# Nanobody substitutions against a DUF3572 domain-containing protein

Target, a DUF3572 domain-containing protein: MRQDEAEVIGVQALGWIAAKDDLLDVFMGSSGVGLDMMRENAQDPEFLASVLDFLCLDDAWVTEFCESHDLPTDRPMRARQALPGGQQVHWT

Starting nanobody, numbered sequentially like the target: QVQLQESGGGLVQAGGSLRLSCAASGNIDSNYWMGWYRQAPGKEREFVAGILLGYPNYADSVKGRFTISRDNAKNTVYLQMNSLKPEDTAVYYCAAGDLRTFIRYWGQGTQVTVSS

A model of the two together, with the target as the first chain:
């Protein structure tokens, strides 16, 4: 997956999280990443990577997001791997 | 600061259409998510549709019937509502969120009533 394709999925995930008041609050509280990692442009690839990291914490969130966007359920993880820092977390 | 003003609500028969508008004042840029929520009497407010950087998101109950769009030059978001049902009767609220600070702004709401 190309980085520009991964960034689109990142933006879609951010919009999906932002639409769900409860989930946005969880993102801000559990990641520790929101306010301190915010850049002048919320579309920053490093920030979008953190959004996808958060989404992928819960299989139900991934499933619901993917169904609402007609995406295969592996797509958020593949997008994360194409964003900054994704290849360093590839091992299992 | 951001202020939001909704318009376009009203009474419509089932199967009809309405178009809601929400004009934003203040300094809105690409870091702002914009969207619509609704609240029917005795129910919790629920998400309807949102848009970020041209990418829309819809609640399952309105997918295929409602279309959100945004005119960045006018700082205005629109909700085109087609095939309206009595279940769509609610006060519709415009919302905007600054994704850098997570501050949310709300409009005062516009009533949509769908008669059978």
């Amino acid at each position: 997956m190309r980085q520009d394709e991964a960034e689109v999925i990142g933006v879609q995930a951010l919009g999906w999280i932002a639409a769900k008041d409860d989930l946005l609050d969880v993102f801000m509280g559990s990641s520790g990443v929101g306010l301190d990692m915010m850049r002048e442009n919320a579309q920053d690839p490093e920030f979008l990577a953190s959004v996808l990291d958060f989404l992928c914490l819960d299989d139900a969130w991934v499933t619901e997001f993917c169904e609402s966007h007609d995406l295969p359920t592996d797509r958020p993880m593949r997008a994360r791997q194409a964003l900054p820092g994704g290849q360093q977390v590839h091992w299992t | 600061q951001v202020q939001l003003q909704e318009s376009g609500g009203g009474l419509v028969q089932a199967g009809g259409s309405l178009r809601l508008s929400c004009a934003a004042s203040g300094n809105i840029d690409s870091n702002y998510w914009m969207g619509w929520y609704r609240q029917a009497p005795g129910k919790e407010r629920e998400f309807v549709a949102g848009i970020l950087l041209g990418y829309p998101n819809y609640a399952d109950s309105v997918k295929g019937r409602f279309t959100i769009s945004r005119d960045n030059a006018k700082n205005t978001v629109y909700l085109q509502m087609n095939s309206l049902k009595p279940e769509d009767t609610a006060v519709y609220y415009c919302a905007a969120g600054d994704l850098r600070t997570f501050i949310r702004y709300w409009g005062q709401g516009t009533q949509v009533t769908v008669s059978s």

Every structure and effect described here comes from computer prediction, not from measurement.

## G54P/N57E

Q: In the binder's CDR2, G54 makes no steady contact, while N57 rests on target W16 and hydrogen-bonds to H69. What do proline and glutamate do here?

A: The modelled interface deteriorates sharply, and the mutant cannot be placed reliably. Proline may restrict a loop that needs glycine's flexibility, but this pair cannot separate the two effects.

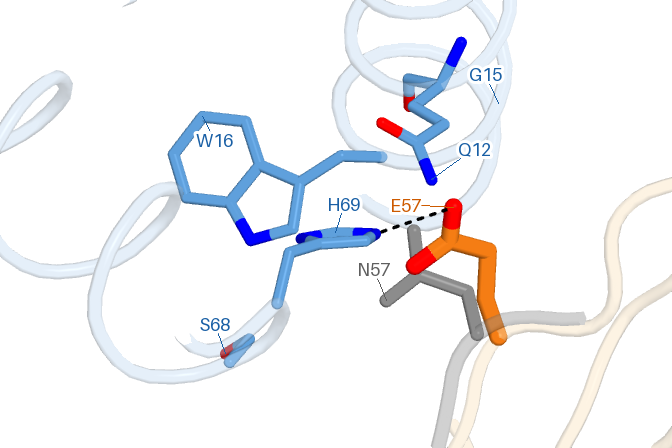
N57E near target W16 and H69, with the old side chain gray, the new one orange and target residues blue. In every panel, a dashed line is a polar contact in that particular model; only those that persist from model to model count as bonds in the text.

## L99R

Q: L99 in CDR3 lies against target L14. Can arginine take its place?

A: The calculation strongly disfavors it and finds no dependable binding mode. A charged group is probably a poor partner for the target's nonpolar leucine.

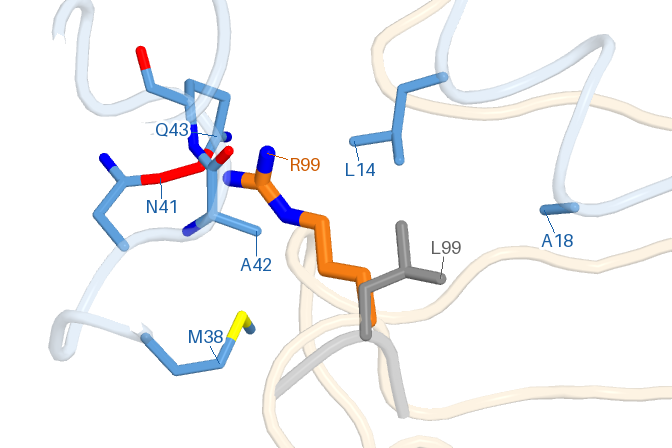
L99R overlaid on the reference pose, near target L14 and A18.

## L52R/L53I

Q: In CDR2, L52 covers target V11, L14 and G15, and L53 meets V11 and Q43. How do arginine and isoleucine fare?

A: The pair is predicted to be very damaging, leaving the pose uncertain. Burying a charge on this hydrophobic patch could be costly, though isoleucine's different shape may also contribute.

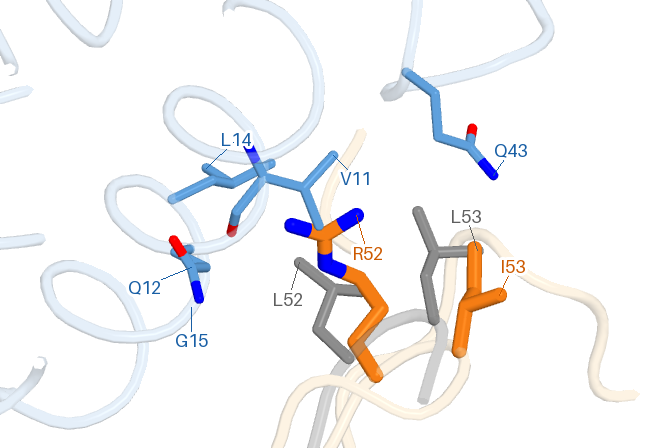
L52R/L53I overlaid on the reference pose, near target V11, L14, G15 and Q43.

## W33F

Q: W33 in CDR1 sits on target A18 and A19. What happens with a smaller aromatic ring?

A: The modelled interface improves, making W33F the reference. F33 keeps both alanines and adds target G15. These small residues leave a shallow helix surface, which the compact ring seems to fit more closely.

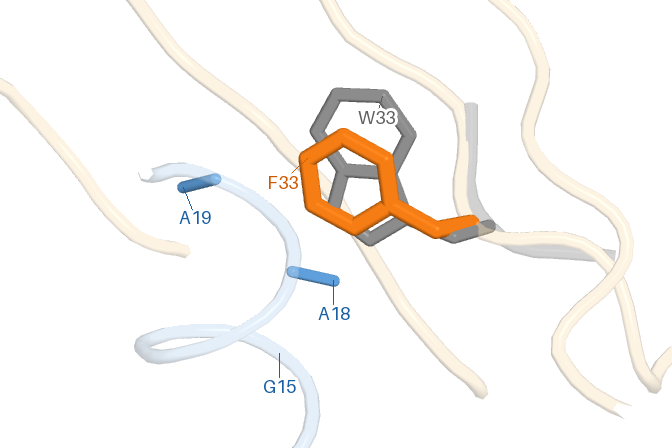
W33F beside target G15, A18 and A19.

## N31T

Q: N31 in CDR1 touches target N41 and hydrogen-bonds to the backbone of A42. Can threonine do the same job?

A: The modelled interaction gets weaker. T31 holds no steady contact, and although binder L53 picks up target A42, binder F33 loses G15. Threonine's hydroxyl probably cannot match the reach and geometry of the amide.

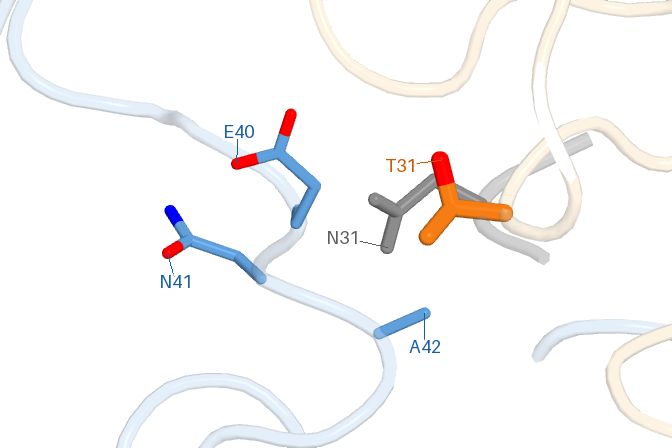
N31T beside target E40, N41 and A42.

## N31D/R104S

Q: N31 holds the target's N41–A42 loop, while R104 in CDR3 forms a salt bridge with target D21 and a hydrogen bond to the A18 backbone. What follows from aspartate and serine?

A: The calculation heavily disfavors this mutant and settles on no clear pose. Aspartate lacks the amide's hydrogen-bond donor and brings negative charge near target E40, while serine cannot form a salt bridge. Either could be responsible.

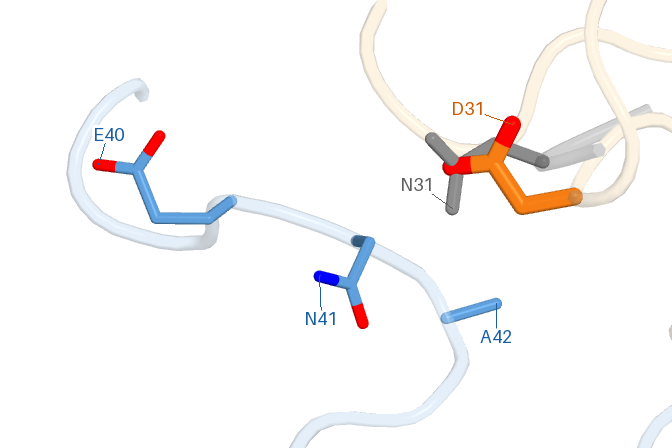
N31D overlaid on the reference pose, near target E40, N41 and A42.

## N57S

Q: Binder N57 contacts both W16 and H69 on the target. How does the shorter serine compare?

A: The modelled interaction gets much weaker. S57 still hydrogen-bonds to H69 but no longer touches W16, suggesting that this position needs enough length to lie against the tryptophan.

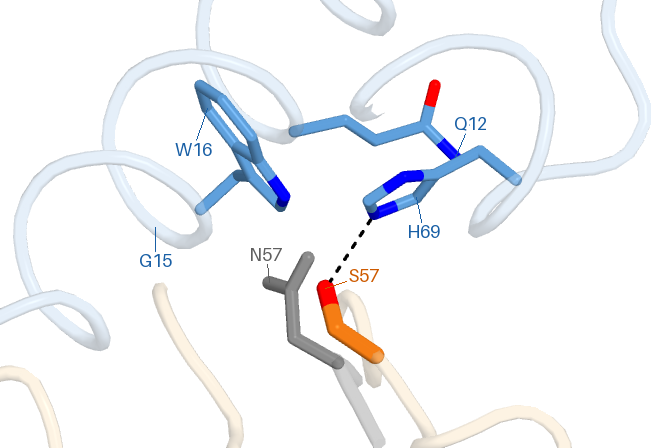
N57S beside target W16 and H69.

## L52I/L53V

Q: The binder's L52 and L53 share target V11, with L52 also meeting L14 and G15, and L53 meeting Q43. What if both become different aliphatic residues?

A: The modelled interface deteriorates badly, with no trustworthy placement. Both replacements branch at the beta carbon, so crowding near the backbone or lost reach could explain it.

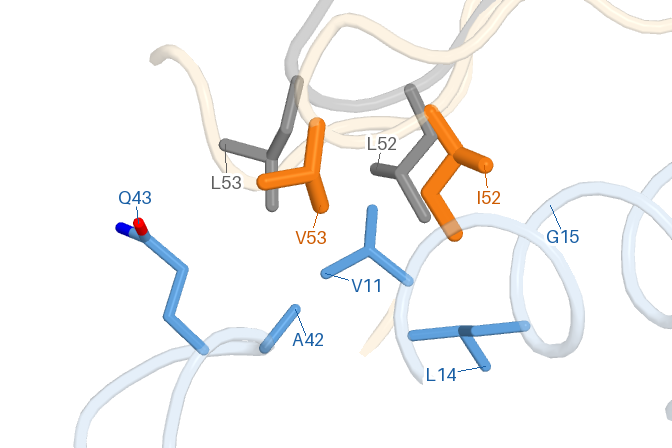
L52I/L53V overlaid on the reference pose, near target V11, L14, G15 and Q43.

## F102I

Q: F102 in CDR3 nestles among target L24, F27, M28 and V33. Is isoleucine a match for it?

A: This substitution is predicted to be damaging. I102 keeps L24 and meets D25 but gives up the rest. Binder K63 gains a hydrogen bond to the target's E67 backbone, while binder N31 and F33 lose N41 and G15, respectively. The hydrophobic cluster apparently needs the ring's breadth.

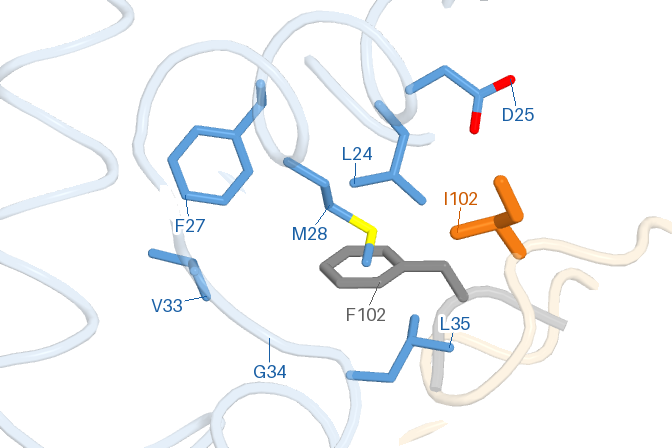
F102I beside target L24, D25, F27, M28 and V33.

## L52I

Q: Binder L52 spans target V11, L14 and G15. What does isoleucine do on its own?

A: It is strongly disfavored by the calculation, and the pose is unresolved. Since the two residues are isomers, shape is the likely cause: branching beside the backbone seems to suit this helix face poorly.

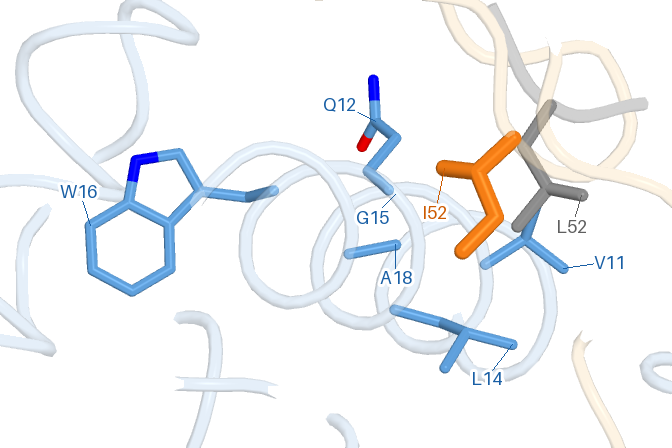
L52I overlaid on the reference pose, near target V11, L14 and G15.

## N31L

Q: Binder N31 touches target N41 and bonds to the A42 backbone. How does similarly sized leucine perform?

A: The modelled interface deteriorates severely, and no reliable complex emerges. Leucine's side chain cannot hydrogen-bond. Together with the earlier mutants, this suggests a specific need for the amide.

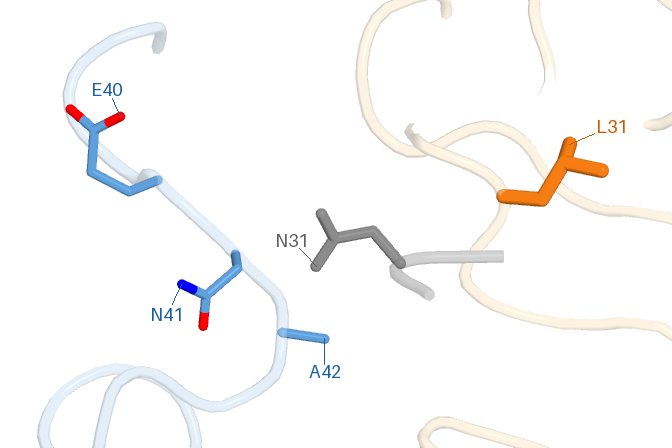
N31L overlaid on the reference pose, near target E40, N41 and A42.

## L52F/N57E

Q: Binder L52 lies on target V11, L14 and G15, and N57 engages W16 and H69. What do phenylalanine and glutamate bring?

A: The pair is predicted to be advantageous and joins W33F in the reference. Both residues keep their predecessors' partners, and the gains appear in CDR3. There L99 reaches target A18, while R100 touches N41 and makes a backbone hydrogen bond with R39. A broader ring and a longer polar chain may seat the binder better, but neither can be credited alone.

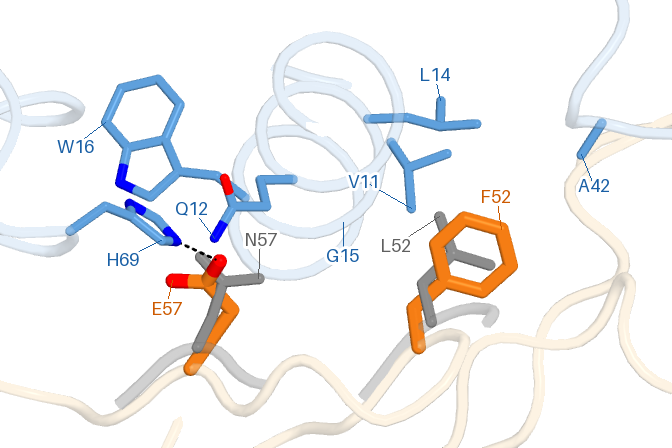
L52F/N57E beside target V11, L14, G15, W16 and H69.

## L53V

Q: Binder L53 bridges target V11 and Q43. What happens with valine as the only change?

A: The modelled interaction becomes far weaker, without a well-defined pose. Valine is one carbon shorter and probably cannot span the gap between the target's helix and loop.

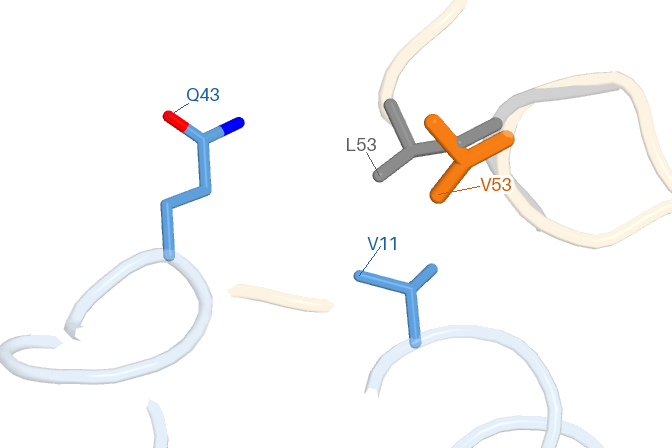
L53V beside target V11 and Q43.

## F33W/F52L

Q: Binder F33 covers target G15, A18 and A19, and F52 covers V11, L14 and G15. What if both revert while E57 stays?

A: The calculation disfavors this by a wide margin. Neither W33 nor L52 touches G15, and the recent CDR3 gains vanish, although binder Y37 adds a hydrogen bond to target D21. E57 evidently cannot sustain the improvement without at least one of the phenylalanines.

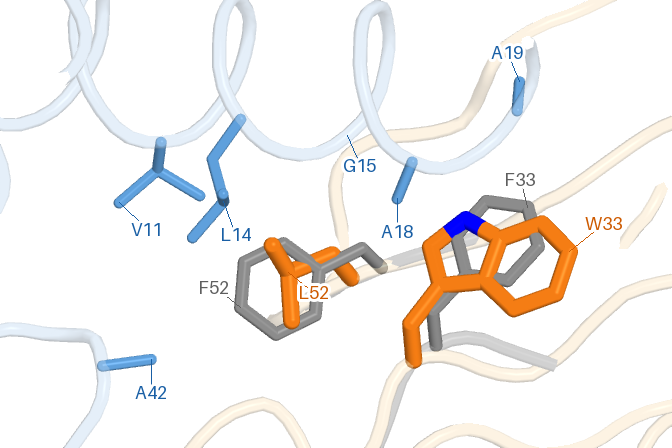
F33W/F52L beside target V11, L14, G15, A18 and A19.

## I103T

Q: I103 in CDR3 has no steady partner on the target. Does a polar threonine matter here?

A: It is predicted to be tolerated, with essentially no change, and the reference keeps I103. T103 also stays off the target, which probably explains the indifference.

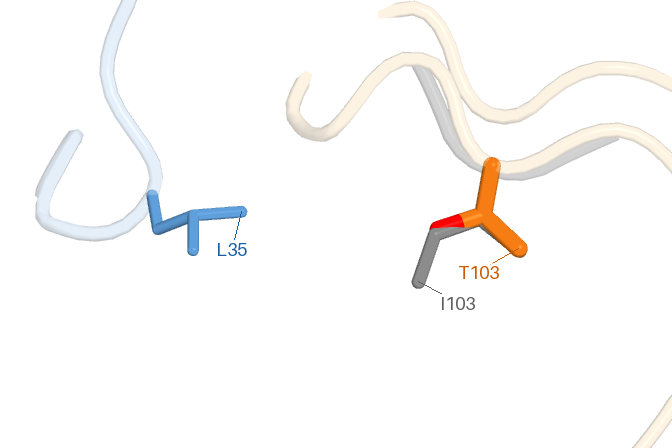
I103T with target L35.

## G97L

Q: G97 in CDR3 makes no steady contact with the target. What does adding a leucine side chain do?

A: The modelled interface improves, and G97L is carried forward. L97 only grazes target A18 and L24, and binder E57 gains A19. Meanwhile, binder Y37 loses its hydrogen bond to the A19 backbone, R45 its salt bridge with D21, and F52 its contact with G15. These contacts do not readily explain the gain; leucine may help by supporting the loop's shape.

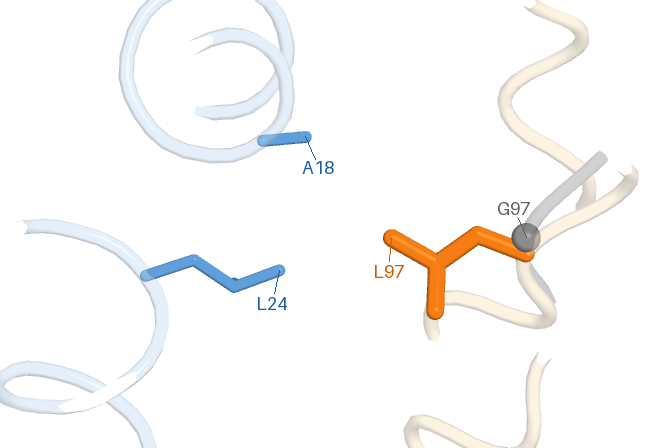
G97L beside target A18 and L24.

## The final design

The best design overall is W33F/L52F/N57E/G97L. The calculation favors it far above the start and models its interface with confidence.

Final sequence: QVQLQESGGGLVQAGGSLRLSCAASGNIDSNYFMGWYRQAPGKEREFVAGIFLGYPEYADSVKGRFTISRDNAKNTVYLQMNSLKPEDTAVYYCAALDLRTFIRYWGQGTQVTVSS

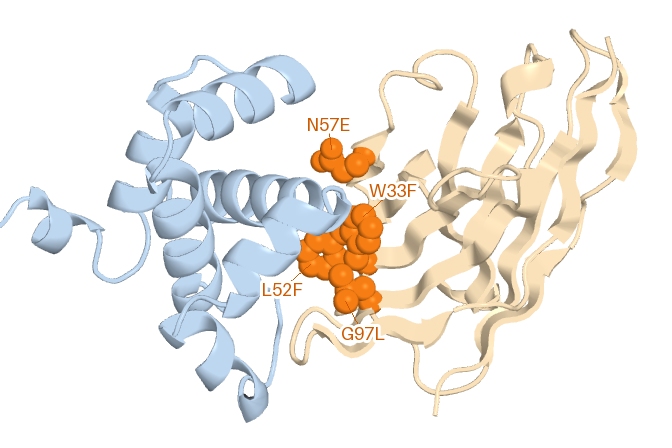
The final complex, with the target pale blue, the binder pale orange and side chains that differ from the start as orange spheres.

## What this target wants

The predictions favor close hydrophobic packing along the target helix from V8 to A19. On the binder, that means phenylalanine at 33 over G15, A18 and A19, phenylalanine at 52 over V11 and L14, and leucines at 53 and 99. Binder Y55 and F47 also cover this helix, though neither was varied. A broad ring at binder 102 suits the target's L24, F27, M28 and V33 cluster, and leucine is preferred to glycine at 97 despite little direct contact.

Around that core, the models favor asparagine at binder 31 for the target's A42 backbone, and a polar residue at 57 long enough to touch W16 while bonding to H69. Glutamate serves there, but its gain appears only together with L52F. Binder R104 pairs with target D21, although its contribution was never isolated.

The calculations argue against replacing N31, shortening 57, putting arginine at 99, or using isoleucine at 52 or 102 or valine at 53. Against this target, even a conservative hydrophobic swap can be predicted to cost a great deal if it changes the side chain's shape.